User: The target is an autophagy-related protein from a viral metagenome, possibly a single domain of it.

Target sequence: MPQKSSSSSYKNTTTFEERLQKSTKMTSLYPDRIPVIVEMSSSSASYNTYIASSHKVKYLVPYDITMGQFIKILRDKVKIEPVTALFFFINNKLFPIITPIGDIYKEHRDEDGFLYIEFCEESTFG

Starting minibinder: MSAKDRAEFERSLRILNFLERQSAELDRRGGGSARARATLNRLIEIALKKVAPFVVPQGAPPQ

Co-folded model of the target and the binder:
Amino acid sequence: MPQKSSSSSYKNTTTFEERLQKSTKMTSLYPDRIPVIVEMSSSSASYNTYIASSHKVKYLVPYDITMGQFIKILRDKVKIEPVTALFFFINNKLFPIITPIGDIYKEHRDEDGFLYIEFCEESTFG
Amino acid sequence: MSAKDRAEFERSLRILNFLERQSAELDRRGGGSARARATLNRLIEIALKKVAPFVVPQGAPPQ
């Protein structure tokens, strides 16, 4: 890629071993939950404002919550101004909102043990 | 999660899932009054708020 925008600020500010240790500790302490990293895409128009604000990146999410339910909870917790629709990507793919997030975790988690969810504004594509 | 918290989560999620299924069924039929849909949406919002505390932010934010 000609310009490497970091797709994960968490990855760029931590080592793999630190992340693996943290995800392992989280799943050991909370076996009914999955460790999730949520970040705005660096290509989003609001990215610089988002990264400058104080926000949580890591979440413990119960297995049986669907992707759609998680998105609704995230919007309320993160307080991102929804100018338009948001798109959520895992490994550059979209998933049906009815998909339990634990099912996605089993097949799409990163080697460091976290499930990485990236979101961007619809206006980013327009 | 404690056994008590797990039971509360499971009950809350079961209600939310039920309401969402009813909402989807209503949409599929193309029926239901606007009042019935508004009531169902409000119930879903309430149920979602009972599930939300089980999604737990971890650690300090960057910076």
């Amino acid at each position: 890629m000609p310009q490497k925008s970091s797709s994960s600020s968490y990855k760029n500010t931590t080592t793999f071993e630190e992340r693996l240790q943290k995800s392992t500790k989280m799943t050991s302490l909370y076996p009914d939950r999955i460790p999730v990293i949520v970040e705005m895409s660096s290509s989003s128009a609001s990215y610089n404002t988002y990264i400058a604000s104080s926000h949580k990146v890591k979440y413990l999410v119960p297995y049986d919550i669907t992707m759609g339910q998680f998105i609704k909870i995230l919007r309320d917790k993160v307080k991102i101004e929804p100018v338009t629709a948001l798109f959520f990507f895992i490994n550059n793919k979209l998933f049906p909102i009815i998909t339990p997030i634990g099912d996605i975790y089993k097949e799409h988690r990163d080697e460091d043990g976290f499930l990485y969810i990236e979101f961007c504004e619809e206006s980013t594509f327009g | 999660m404690s056994a008590k918290d797990r039971a509360e989560f499971e009950r809350s999620l079961r209600i939310l899932n039920f309401l969402e299924r009813q909402s989807a069924e209503l949409d599929r039929r193309g029926g239901g009054s606007a009042r019935a849909r508004a009531t169902l949406n409000r119930l879903i919002e309430i149920a979602l708020k009972k599930v939300a505390p089980f999604v737990v932010p971890q650690g300090a934010p960057p910076q």

Where does the binder sit?

Reply: Its two helices lie against the target's Asp64, Ile65, Gln69, Lys72 and Ile73. Its tail pairs backbone to backbone with the target strand bearing Lys58 and Leu60, near the target's Met26. All structures and outcomes here are predictions, with no affinity measurements behind them.

User: What happens with L48D, F54L and Q58D together?

Reply: They are strongly disfavored by the calculation, and no reliable pose emerges. Originally, binder Leu48 rests on target Lys72 and Ile73, binder Phe54 makes a backbone hydrogen bond to target Arg33, and binder Gln58 lies against target Met26, Lys58 and Leu60. Placing charged aspartates against largely nonpolar surfaces is plausibly costly, but no single mutation can be blamed.

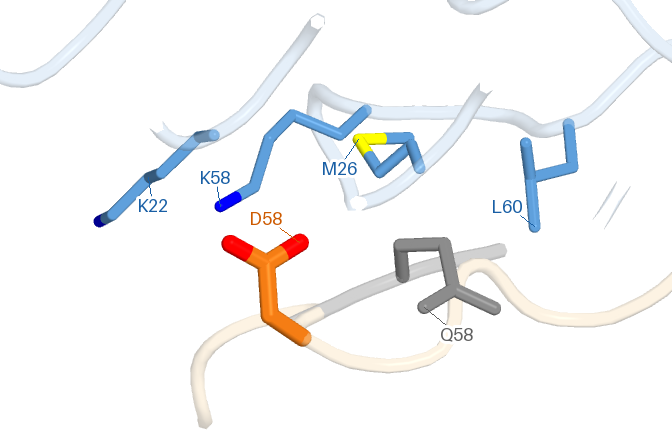
Q58D, laid onto the earlier pose, near target Lys22, Met26, Lys58 and Leu60, with the old side chain gray, the new one orange and target residues blue. In every panel, a dashed line is a polar contact in that particular model; some don't hold up in repeat predictions, and the text doesn't count them.

User: And Q58M alone?

Reply: Predicted affinity is essentially unchanged. In the binder's tail, methionine keeps glutamine's contacts, including the backbone pairing with target Lys58, and also touches target Tyr59. That brings no clear benefit, so the starting design remains the baseline.

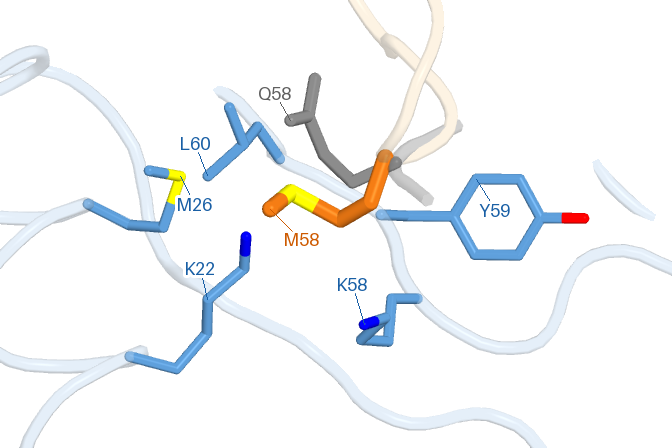
Q58M with target Lys22, Met26, Lys58, Tyr59 and Leu60.

User: What about F9H, G59E and P61M?

Reply: This design is predicted to stabilize the complex and becomes the baseline. In the first helix, binder His9 keeps phenylalanine's contacts with target Pro62 and Ile65, and its polar ring adds a hydrogen bond to target Asp64. Binder Glu59 only grazes target Lys56 and Lys58, losing glycine's backbone bond to the former.

Binder Met61 lies against target Tyr30, Arg33 and Leu60, whereas proline meets target Ser54, His55 and Lys56. Binder Pro62 gains a backbone hydrogen bond to target Tyr30 and binder Gln63 reaches target Met26, while binder Val51 leaves target Ile65. The tail's new position may help, but the credit belongs to the set.

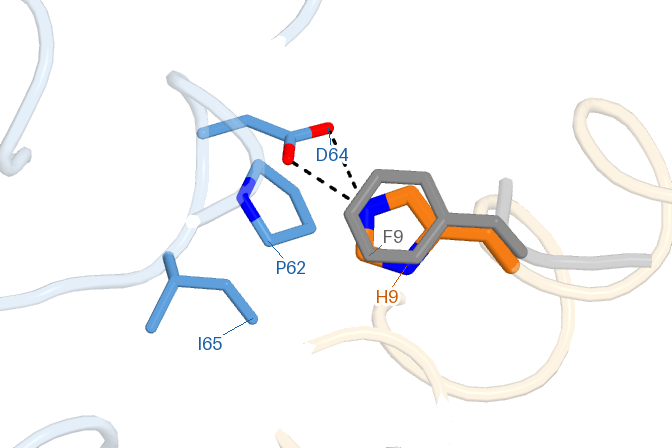
F9H with target Pro62, Asp64 and Ile65.

User: How does L16M fare?

Reply: It is predicted to impair binding severely. Both leucine and methionine at this position in the binder's first helix touch target Gln69, so the contacts do not explain the drop.

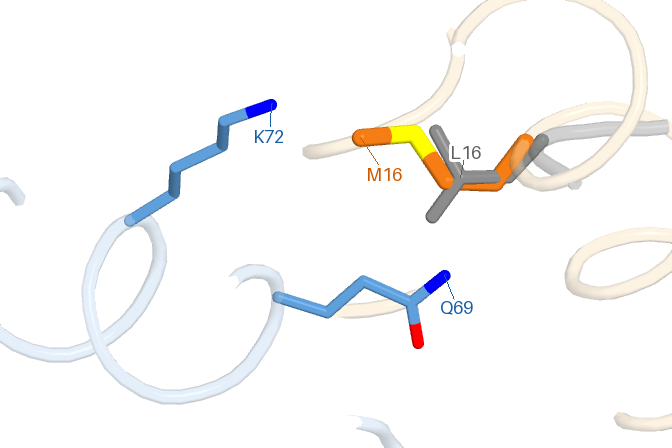
L16M with target Gln69 and Lys72.

User: What does N41D do?

Reply: The calculation is indifferent, and the baseline stays. Neither side chain at this position in the binder's second helix has a lasting target contact, which may be why the charge is tolerated.

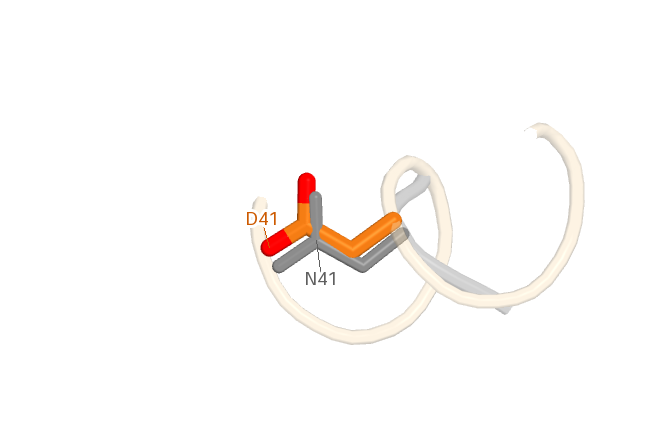
N41D, with no target residue close enough to draw.

User: And M61F?

Reply: It is far inferior by the score. Phenylalanine meets target Tyr30, Arg33 and Leu60 just as methionine does, but binder Gln63 loses target Met26. A rigid ring may fit less easily than a flexible chain, displacing the end of the tail.

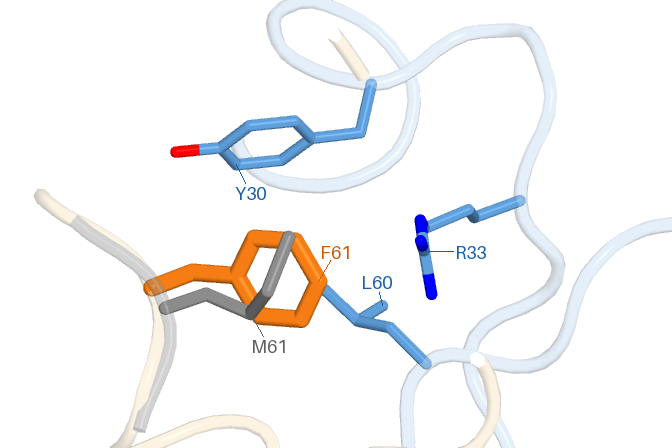
M61F with target Tyr30, Arg33 and Leu60.

User: What if L16M comes with E20M and V56Q?

Reply: Predicted affinity decreases sharply, and the binder has no dependable placement. In the baseline, binder Leu16 touches target Gln69, binder Glu20 hydrogen-bonds to that residue and forms a salt bridge with target Lys72, and binder Val56 pairs with the backbone of target Leu60. Methionine cannot replace glutamate's polar interactions, but L16M is already strongly disfavored alone, so the other mutations' effects are unclear.

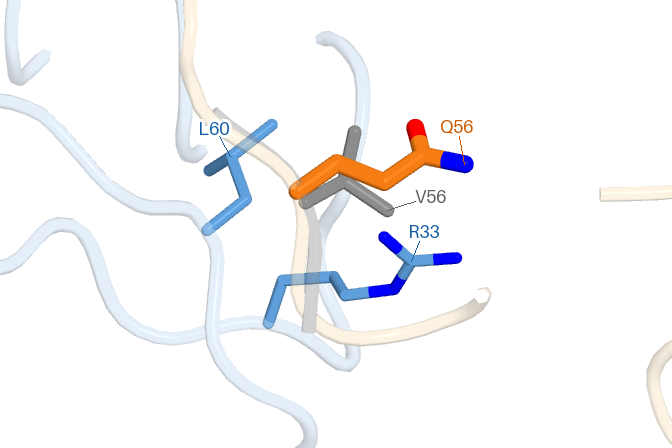
V56Q with target Arg33 and Leu60.

User: How about L13R?

Reply: It is predicted to destabilize the complex greatly. In the first helix, binder Leu13 lies against target Asp64 and Ile65. Arginine forms a salt bridge with Asp64 but gives up Ile65, and binder Gln63 loses target Met26. The new charge pair apparently cannot make up for the lost nonpolar contact.

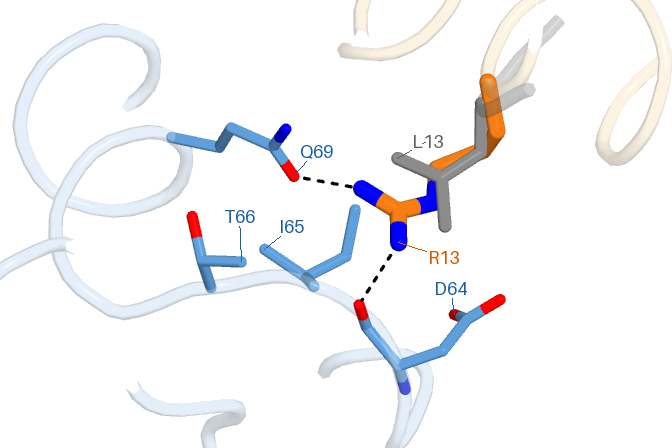
L13R with target Asp64, Ile65, Thr66 and Gln69.

User: What comes of Q63W?

Reply: The calculation strongly disfavors it. At the binder's tip, tryptophan keeps glutamine's contact with target Met26 and adds target Tyr30 and Leu60. However, binder Met61 loses target Arg33, and binder Pro62 loses its backbone bond to target Tyr30. The large ring seems to gain its contacts at its neighbors' expense.

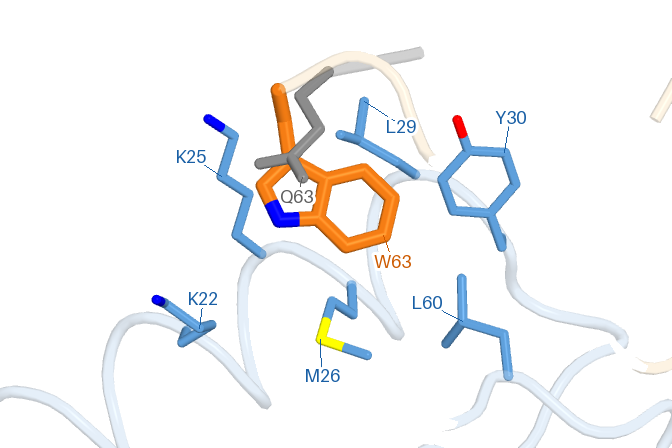
Q63W with target Lys22, Lys25, Met26, Leu29, Tyr30 and Leu60.

User: What does Q58M do on the present baseline?

Reply: Predicted affinity increases, and this design becomes the baseline. Binder Gln58 here touches target Lys22, Met26 and Lys58. Methionine retains those and the backbone pairing, while also reaching target Pro35, Leu60 and Phe114, a hydrophobic pocket suited to its nonpolar chain. Since the same mutation is neutral in the starting design, its benefit appears to depend on the intervening mutations, perhaps through the repositioned tail.

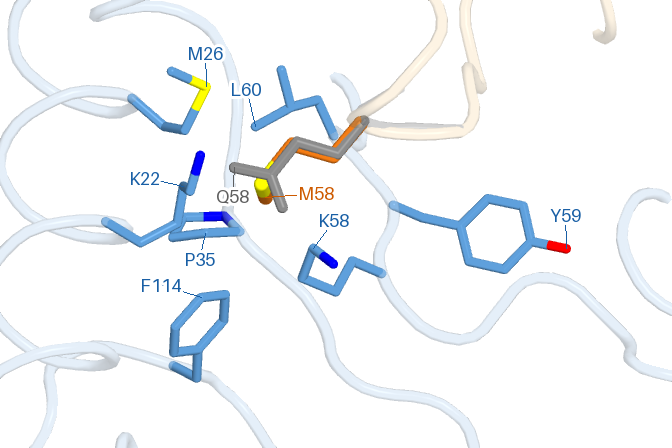
Q58M with target Lys22, Met26, Pro35, Lys58, Tyr59, Leu60 and Phe114.

User: And M1K, V56Y and P57H?

Reply: Together they are predicted to impair binding markedly. Binder Met1 only brushes target Tyr30, Asp32 and Arg33, and lysine has no lasting contact. Binder Tyr56 keeps the backbone pairing with target Leu60 and adds packing and a hydrogen bond with target Arg33. Binder His57, like proline, meets target Lys56 and Tyr59.

Binder Glu59 settles against target Lys58, but binder Met61 loses target Arg33 and binder Gln63 loses target Met26. Tyrosine may compete with Met61 for that arginine, though no design tests it alone.

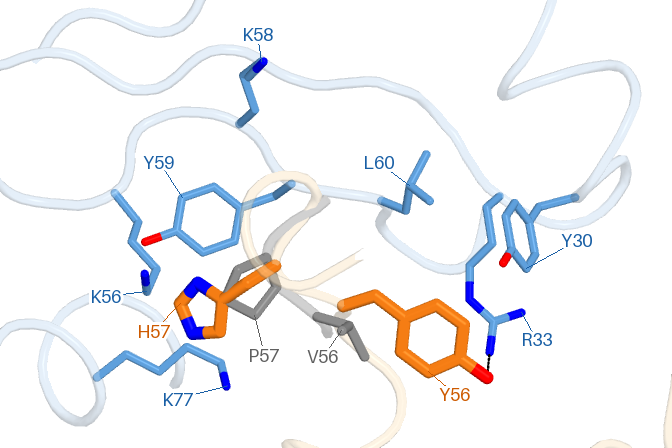
V56Y and P57H with target Tyr30, Arg33, Lys56, Lys58, Tyr59, Leu60 and Lys77.

User: What about A34P?

Reply: It is about level with the baseline by the score. Neither residue engages the target. Proline often disrupts helices, but this position is at the start of the binder's second helix, where it is usually easier to accommodate.

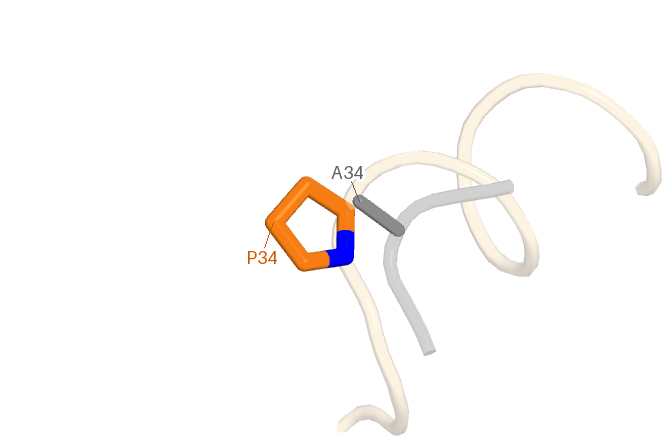
A34P, with no target residue close enough to draw.

User: And A36E?

Reply: Predicted affinity holds about steady. Alanine and glutamate both suit the binder's second helix, and neither has a persistent target contact here.

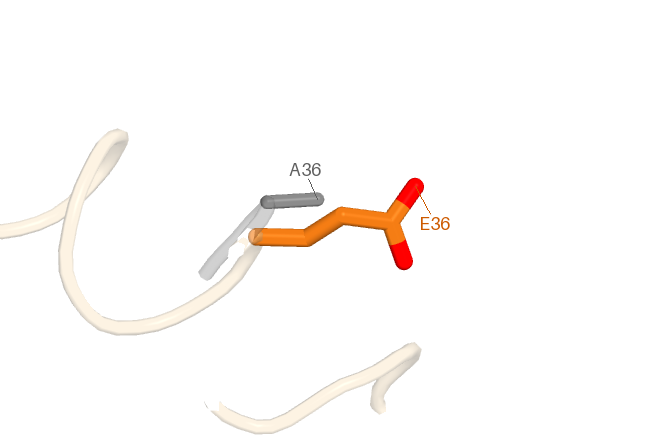
A36E, with no target residue close enough to draw.

User: How do S12H, P53K and A60D fare?

Reply: They are neither favored nor disfavored. These positions, in the binder's first helix, second helix and tail respectively, have no stable target contact before or after. Binder Glu59 switches its salt bridge from target Lys58 to Lys56, which may be an even trade. The baseline stands.

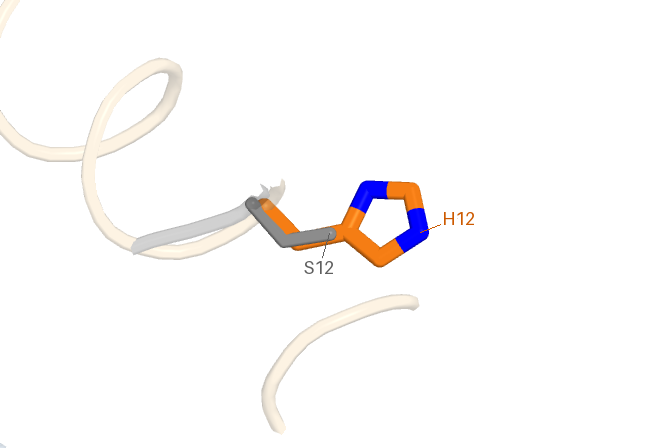
S12H, with no target residue close enough to draw.

User: What about L16F, L48I and V55A?

Reply: This design is predicted to destabilize the complex substantially. Binder Phe16 adds target Lys72 to leucine's contact with target Gln69, and binder Ile48 keeps target Lys72 and Ile73. Binder Val55 nestles among target Val61, Phe70, Ile73 and Lys77, whereas alanine retains only Ile73 and the backbone bond to Lys77.

Elsewhere, binder His9 gains target Ile65 and binder Lys49 forms a salt bridge with target Asp76, but binder Leu13 loses Ile65 and binder Glu20 loses Gln69. An underfilled pocket and a shifted first helix are both plausible causes, and this design cannot separate them.

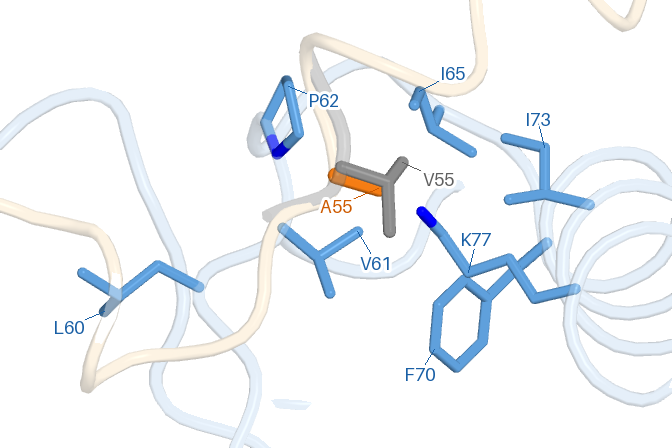
V55A with target Leu60, Val61, Pro62, Ile65, Phe70, Ile73 and Lys77.

User: And S33T, A36E and N41D?

Reply: The calculation finds little difference, so they are not carried forward. Binder position 33, in the loop between the helices, lacks steady target contact with either side chain, as do binder positions 36 and 41.

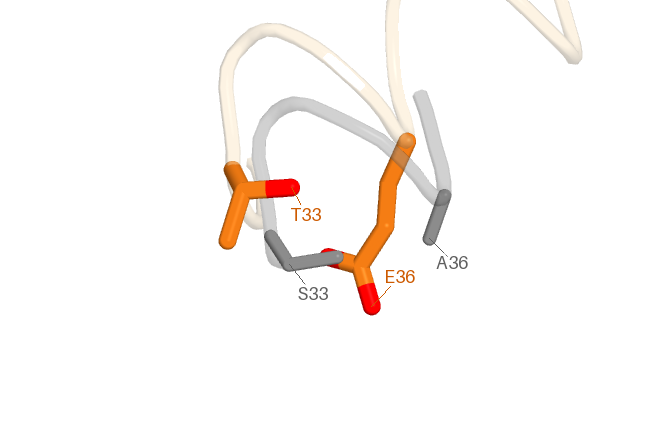
S33T and A36E, with no target residue close enough to draw.

User: Which design is best overall?

Reply: The one carrying F9H, Q58M, G59E and P61M. It is superior to the start by the score, and its interface is predicted with confidence.

Final sequence: MSAKDRAEHERSLRILNFLERQSAELDRRGGGSARARATLNRLIEIALKKVAPFVVPMEAMPQ

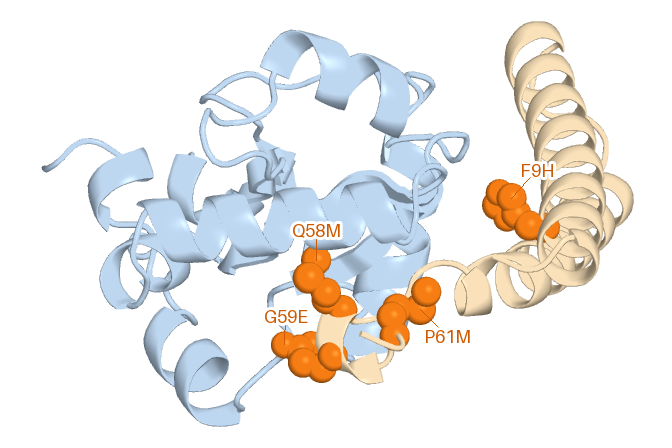
The final complex, with the target pale blue, the binder pale orange and side chains that differ from the start as orange spheres.

User: What does this target want from a binder?

Reply: The predictions favor a tail paired with the backbone of target Lys58 and Leu60, with fitted nonpolar side chains around it. Binder Val55 occupies the pocket at target Val61, Phe70 and Ile73. Binder Met58 reaches target Pro35 and Phe114, a benefit seen only alongside the other retained mutations. By target Tyr30, flexible methionine is preferred to phenylalanine at binder position 61, and at the tip glutamine is preferred to tryptophan.

On the helices, the calculation favors binder Leu13 against target Ile65 and binder Leu16 against target Gln69, while binder Leu48 and Ala52 cover target Ile73. The best design borders these with polar pairs, though none is tested alone: binder Arg6 with target Asp32, binder His9 with target Asp64, binder Asn17 with target Gln69, and binder Glu20 with target Gln69 and Lys72.

The predictions argue against bulky rings that unsettle the tail, against trading nonpolar contact for a salt bridge at binder position 13, and against assuming that methionine can stand in for leucine at binder position 16. The mutations tried at positions that never engage the target leave predicted affinity about the same.